Mutations in a minibinder against a CopG-family ribbon-helix-helix protein

The starting design is a 91-residue minibinder that sits against both the strand and the helices of a CopG-family ribbon-helix-helix protein from Paraburkholderia.

Target sequence: MSARKYPTPPASTPPPSARKNKVRIIVSIDPDLLAALDHVATRKGLSRAGTMSLACADLIDREHERR

Starting binder sequence: PSEEEIAELLARLQAILAKIFEQGRATIDISEVLDIVRTLAKNKKKMSKAQKELLRAYLMFFKAMKVKGSEEGKRKFREVIELIERIVESS

Backbone model:
Amino acid sequence: MSARKYPTPPASTPPPSARKNKVRIIVSIDPDLLAALDHVATRKGLSRAGTMSLACADLIDREHERR
Amino acid sequence: PSEEEIAELLARLQAILAKIFEQGRATIDISEVLDIVRTLAKNKKKMSKAQKELLRAYLMFFKAMKVKGSEEGKRKFREVIELIERIVESS
Repeated sequence: MSARKYPTPPASTPPPSARKNKVRIIVSIDPDLLAALDHVATRKGLSRAGTMSLACADLIDREHERR
Repeated sequence: PSEEEIAELLARLQAILAKIFEQGRATIDISEVLDIVRTLAKNKKKMSKAQKELLRAYLMFFKAMKVKGSEEGKRKFREVIELIERIVESS
């Protein structure tokens, strides 16, 4: 029988401490970089994420073969 | 912390980066990213050369990002970059 302010979930928003474990930021990719990535992605038939992974692998190979 | 745990932490970082790149812009929990990187830093001697090189690539992506948020958030983002740099500079 919860007729007052129904429902009354005071625990639905716990103390602000529930949010102190998270600090949210907005991150964005330089538009020119994103466009360049999309160009490569189209050439390779990959998603942006797939192209990112390929770029990481290529960087690793380049650092290893630095000759 | 096992080698499998390190691989899982790197996979979590990759998933966060993939989200950002798929959308070009994202809201992320930088405290989560910082916790991952701190754990990696504590275990850097257990990281393989390939894992450190992968993290170096992640560093390049993080440094290319523009950040908006509170000063606490921006400070944590800078700390992520600094910690990764320390990990990948040690062999």

The binder's two strands flank the target's strand: A26 and I28 form backbone hydrogen bonds with target V27 and I25, while K66 and K68 pair with target S28 and I26. Binder helices 1 and 3 rest on the target's helical surface, around M52 and C56, and helix 4 covers target V23 and I25. All structures and binding effects described here are computed, not measured.

Round 1. Under Q14H+F21V, predicted affinity for the target goes up. In binder helix 1, H14 keeps the glutamine's hydrogen bond to target S53 and adds packing against M52 and S53. The smaller V21 gives up the phenylalanine's contacts with target I29 and L37 and lies against R48 and M52. The histidine ring may offer a better packing surface, but neither mutation is tested alone. The pair becomes the incumbent.

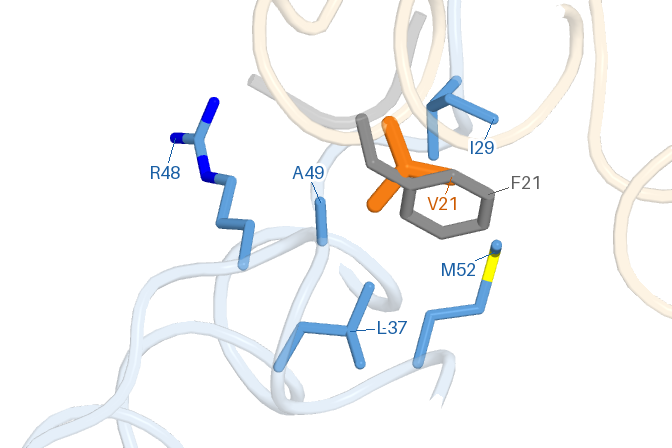
F21V beside target I29, L37, R48, A49 and M52, with the old side chain gray, the new one orange and target residues blue. In every panel, a dashed line is a polar contact in that particular model; a bond that most other predictions lack is treated as absent in the text.

Round 2. Where D29L+E53I+F61N+A64F is made, modelled affinity falls sharply, and the complex has no reliable pose. In the incumbent, binder D29 hydrogen-bonds to the target V23 backbone, E53 lies near the like-charged target E63, F61 contacts target L33 and M52, and A64 pairs with the target D30 backbone. A polar asparagine on a hydrophobic patch and a bulky ring beside a backbone pairing are both plausible liabilities. The incumbent stays.

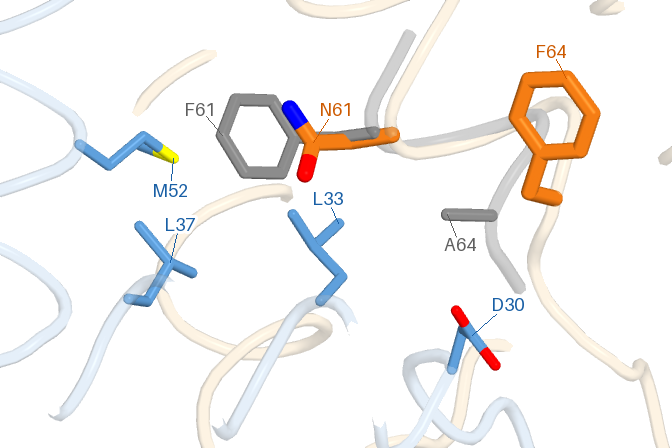
F61N and A64F, overlaid on the earlier pose, with target D30, L33, L37 and M52.

Round 3. For the binder in complex with the target, K76M is predicted to be roughly affinity-neutral. Methionine in helix 4 rests on target V23 as lysine did, although binder E72 loses its contact there. The hydrocarbon part of either side chain appears sufficient. The mutation is not kept.

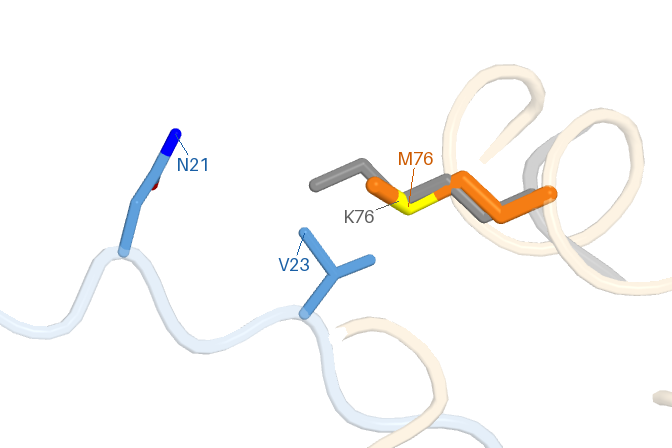
K76M with target N21 and V23.

Round 4. With A18G+D29H, the predicted association seems to deteriorate severely, leaving no dependable placement. Binder A18 only grazed target A49 and M52, whereas D29 lay against target K22 and bonded to the V23 backbone. Glycine may loosen helix 1, and histidine may not substitute for the short acidic side chain. Both are discarded.

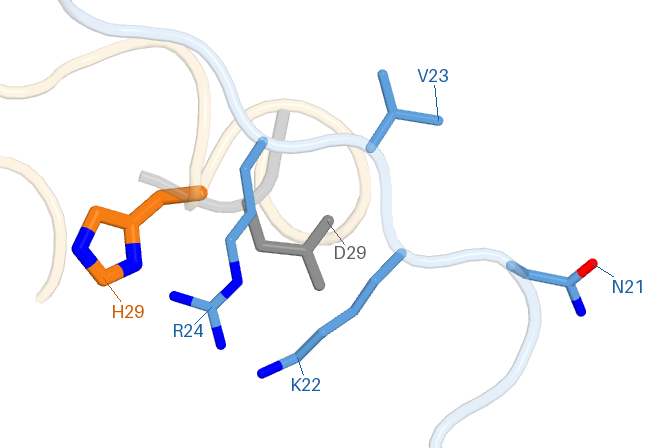
D29H, overlaid on the earlier pose, with target N21, K22, V23 and R24.

Round 5. For K49R+F61I, predicted binding is much higher. In binder helix 3, K49 had no stable target contact, but R49 forms a salt bridge with target E63 and a hydrogen bond to its backbone, despite the nearby positive R66. I61 retains the phenylalanine's contact with target M52 but not L33. Binder H14 gains contact with target C56, and A18 replaces L17 against M52. Arginine's reach and broad charged group offer an explanation, though the two mutations share the credit. This is the new incumbent.

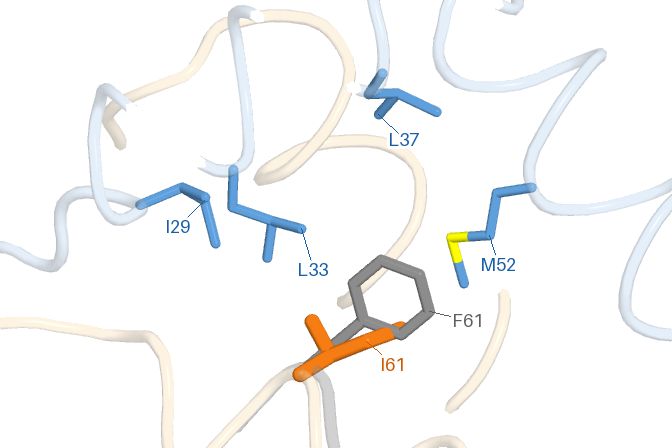
F61I with target I29, L33, L37 and M52.

Round 6. Under I30N, computed affinity goes down steeply, and no convincing complex forms. Binder I30, in helix 2, paired with the backbone of target V23 and packed against V23 and I25. Asparagine could in principle make the same backbone bond, so this single mutation points to a need for the hydrophobic side chain. I30 is retained.

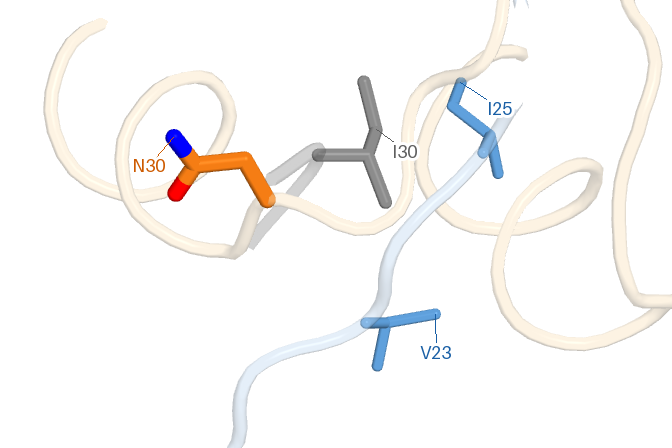
I30N, overlaid on the earlier pose, with target V23 and I25.

Round 7. Where V67F is made, the binder's predicted affinity slips. Valine in binder strand 2 sat against target I25, while phenylalanine only brushes I25, I26 and V27. The larger ring apparently fits this surface less well than a compact, branched side chain. The incumbent keeps V67.

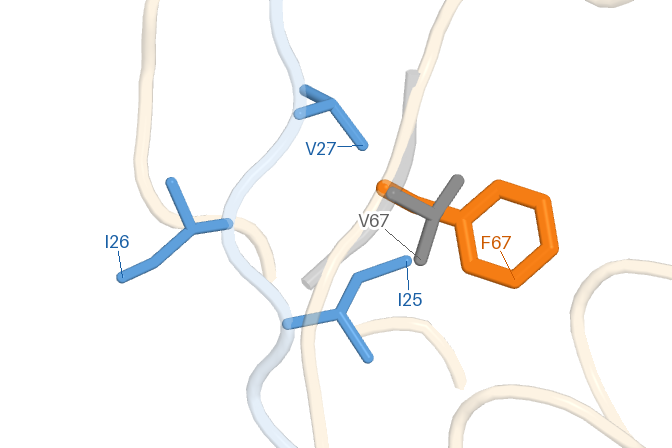
V67F with target I25, I26 and V27.

Round 8. In the modelled complex, R49Q+M65D is a strongly affinity-reducing change, and the binder's position becomes uncertain. Glutamine removes the charge that paired binder R49 with target E63. Aspartate introduces a charge in strand 2, where binder M65 covered the hydrophobic target V27 and I29. Either could account for the loss, and neither is adopted.

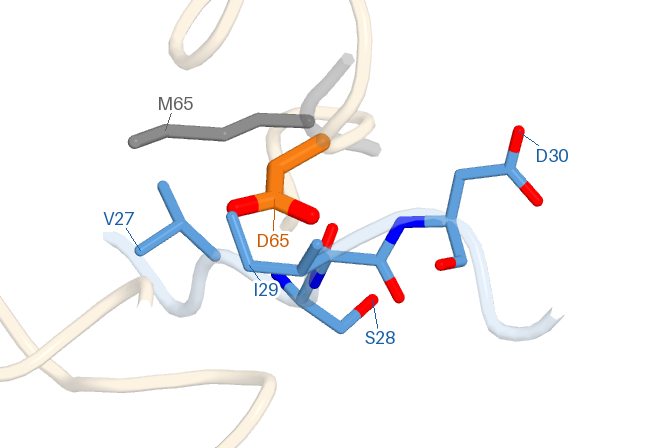
M65D, overlaid on the earlier pose, with target V27, S28, I29 and D30.

Round 9. With A57L, the computed association seems to improve. Alanine in binder helix 3 scarcely reached target L59, whereas leucine packs against both C56 and L59. Binder A50 and E53 also gain contacts, with target E63 and L59 respectively. The longer hydrophobic side chain probably fills spare room between the helices. A57L joins the incumbent.

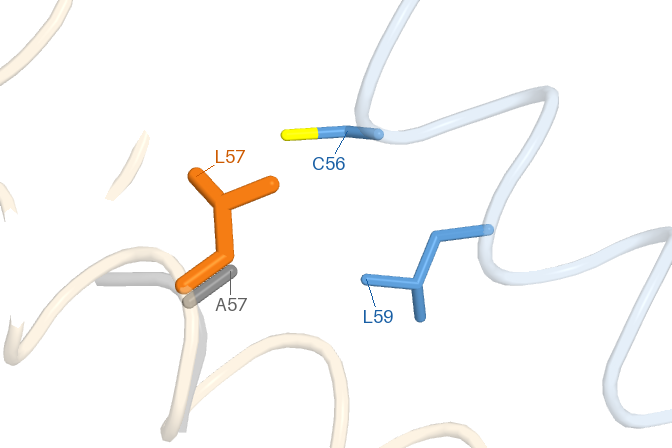
A57L with target C56 and L59.

Round 10. For I20A+A26V+E53A+K68E, binding is predicted to be higher. Binder A53 keeps contact with target L59 and E63 while removing a negative charge beside E63, which plausibly relieves repulsion. Binder V26 and E68 preserve the backbone bonds to target V27 and I26, and A20 surrenders most of the isoleucine's packing on target V27 and I29. Elsewhere, binder V21 reaches target L37, and R25 hydrogen-bonds to target S28. The individual effects are unresolved, and all four mutations are carried forward.

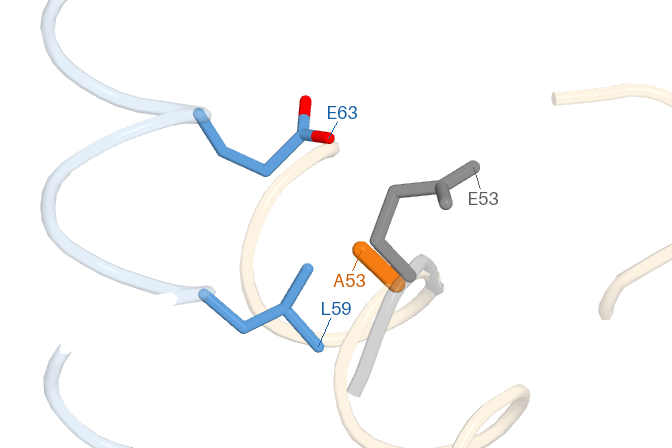
E53A with target L59 and E63.

Round 11. Under A64S, predicted affinity holds about steady. Serine at the end of binder helix 3 makes the same backbone hydrogen bond to target D30 as alanine, and its hydroxyl brings no evident benefit. The incumbent is unchanged.

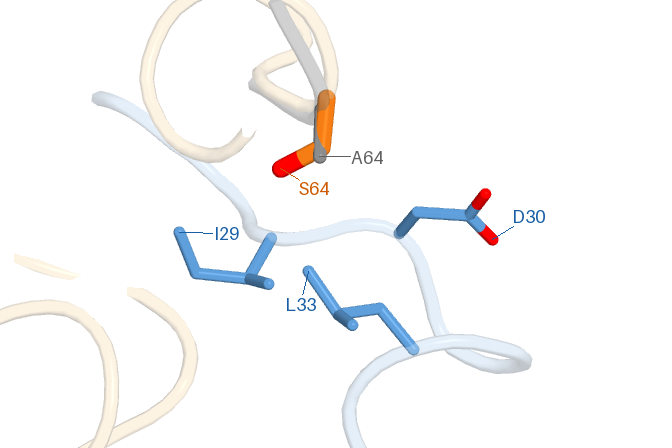
A64S with target I29, D30 and L33.

Round 12. Where V21T+Q23N+V26F+G69P is made, modelled affinity drops markedly. Binder T21 keeps the backbone bond to target R48 but trades packing on L37, R48 and M52 for I29. Binder F26 still pairs with target V27, while N23 and P69 lose faint contacts with target R48 and I25. Binder L54 gains target I60, but the R25 bond to target S28 and the F77 contact with target I25 disappear. Poorer hydrophobic packing may contribute, and the set is rejected.

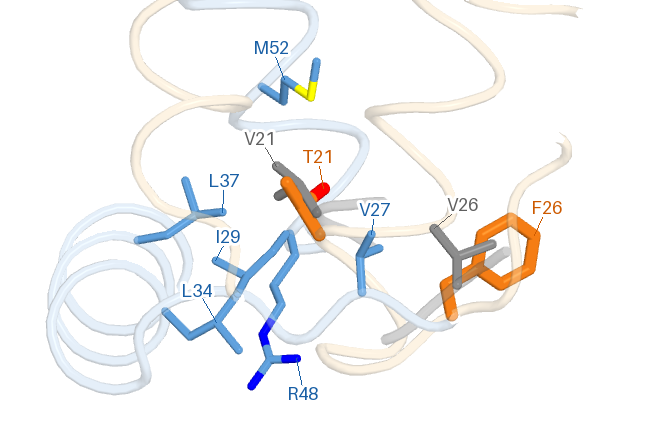
V21T and V26F with target V27, I29, L34, L37, R48 and M52.

Round 13. For the bound design, A64S+K76M is computed to be about affinity-neutral. Binder S64 keeps the backbone bond to target D30, and M76 keeps the contact with target V23. This matches the behavior of each mutation alone, and neither is taken up.

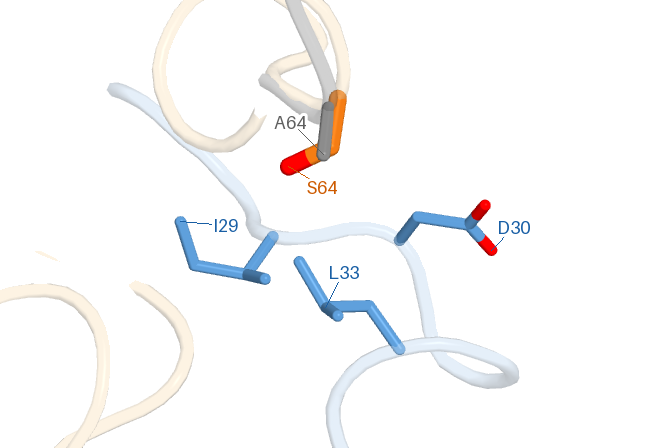
A64S beside target I29, D30 and L33.

Round 14. With V21W+R25M+S31H+R49H, the modelled association seems to deteriorate greatly, and no trustworthy pose emerges. Tryptophan may crowd the site where binder V21 met target L37, R48 and M52. The other mutations replace three polar partners: binder R25 for target S28, S31 for the target N21 and V23 backbone, and R49 for target E63. The cause cannot be singled out, and the incumbent stands.

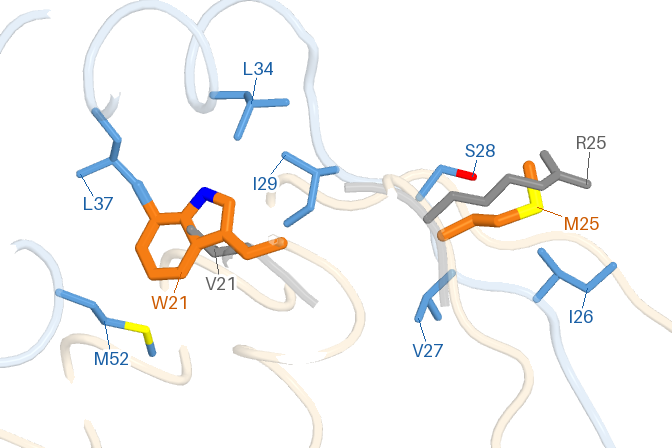
V21W and R25M with target I26, V27, S28, I29, L34, L37 and M52.

Round 15. For V33T+A64S, predicted binding is essentially steady. Position 33 in binder helix 2 has no persistent target contact as valine or as the similarly shaped threonine, and S64 again pairs with the target D30 backbone. The variant is not kept.

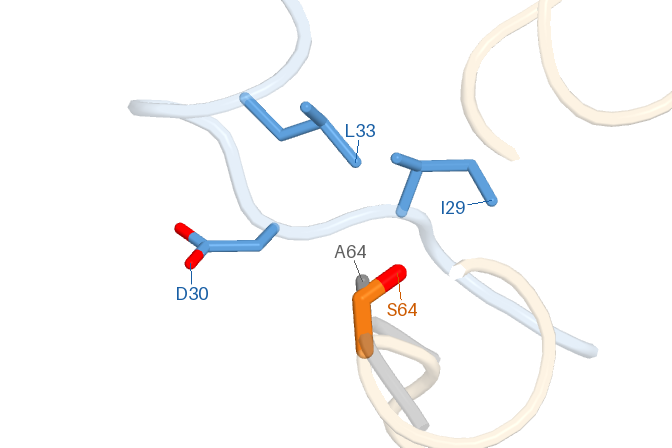
A64S near target I29, D30 and L33.

Round 16. Under E22F+Q23E+G24W+A50Y, expected affinity goes down substantially, with no well-defined pose. Binder E22 hydrogen-bonded to the backbone of target R48 and A49, and Q23 lightly touched R48. Binder G24 paired with the target I29 backbone, and A50 sat against target E63. Three new aromatic rings may overfill these close approaches, and phenylalanine cannot replace the glutamate's side-chain bonds. None is retained.

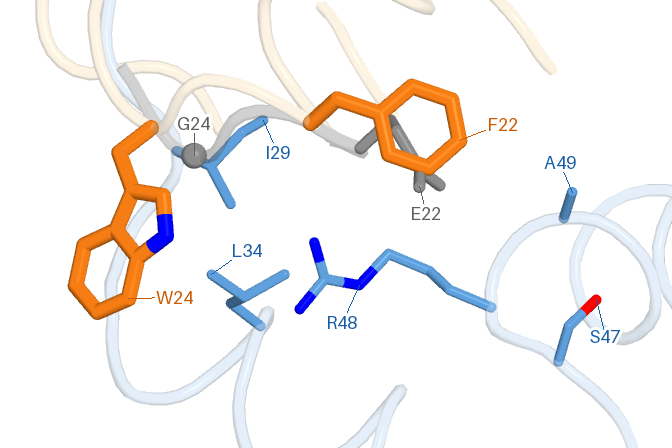
G24W and E22F with target I29, L34, S47, R48 and A49.

Round 17. Where I28T+G73W is made, predicted affinity falls far, and the binding arrangement is unresolved. Binder I28 paired with target I25 and packed on I25 and V27, a surface less suited to polar threonine. Binder G73, in helix 4, just touched target V23 and I25 and may leave no room for tryptophan. The incumbent remains.

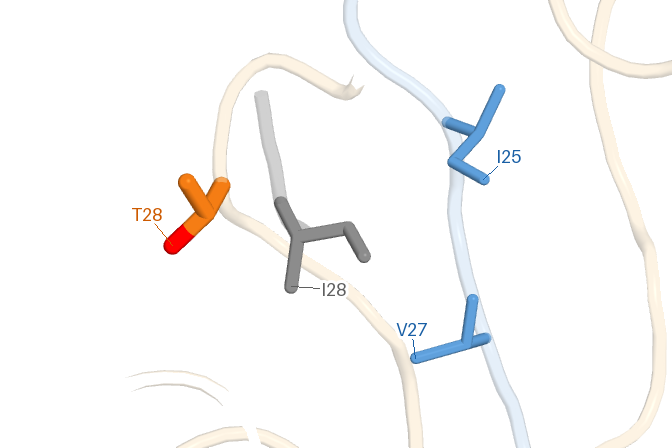
I28T, overlaid on the earlier pose, with target I25 and V27.

Round 18. In the predicted complex, Q23A+D29S+R49Q+M65N is a strongly affinity-reducing change that leaves the pose in doubt. Binder Q23 had only a marginal contact with target R48, and D29 rested on target K22. As in round 8, the salt bridge to target E63 is removed, and a polar residue replaces binder M65 over target V27 and I29. Those shared changes are likely contributors, though neither is isolated. The variant is dropped.

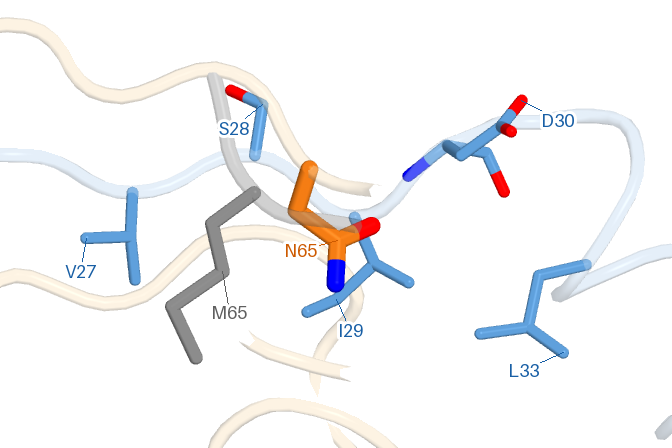
M65N, overlaid on the earlier pose, with target V27, S28, I29, D30 and L33.

The best design is the incumbent from round 10, carrying Q14H+I20A+F21V+A26V+K49R+E53A+A57L+F61I+K68E. It has a confidently modelled interface and is predicted to bind far better than the start.

Final binder sequence: PSEEEIAELLARLHAILAKAVEQGRVTIDISEVLDIVRTLAKNKKKMSRAQKALLRLYLMIFKAMKVEGSEEGKRKFREVIELIERIVESS

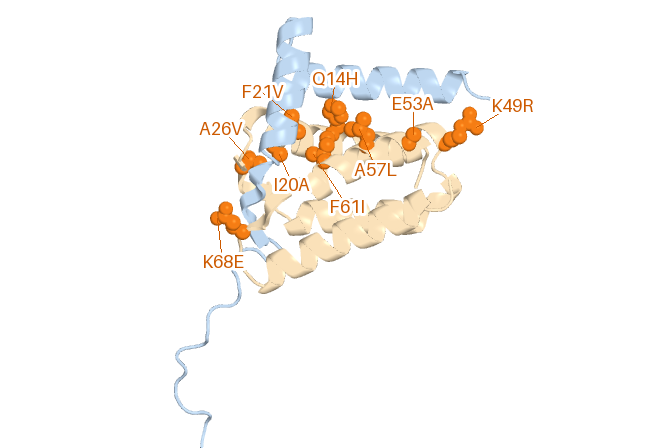
The whole final complex, with the target pale blue, the binder pale orange and side chains that differ from the start as orange spheres.

The predictions favor a binder that pairs with both edges of the target's strand and covers its hydrophobic V23, I25, V27 and I29, using binder I28, I30, M65 and V67. Single mutations support a hydrophobic side chain at binder position 30, valine over phenylalanine at 67, and leucine over alanine at 57, against target C56 and L59.

Evidence from combined mutations favors binder H14 at target S53, medium-sized aliphatic residues at 21 and 61 around target M52, and arginine at 49 with an uncharged residue at 53 facing target E63. Binder position 64 tolerates alanine or serine, and 76 tolerates lysine or methionine.

The predictions disfavor polar side chains over the strand's hydrophobic face. Less certainly, because these changes never occur alone, they also argue against replacing binder D29 or R49, or placing bulky rings at the binder's small positions 24, 50, 64 and 73.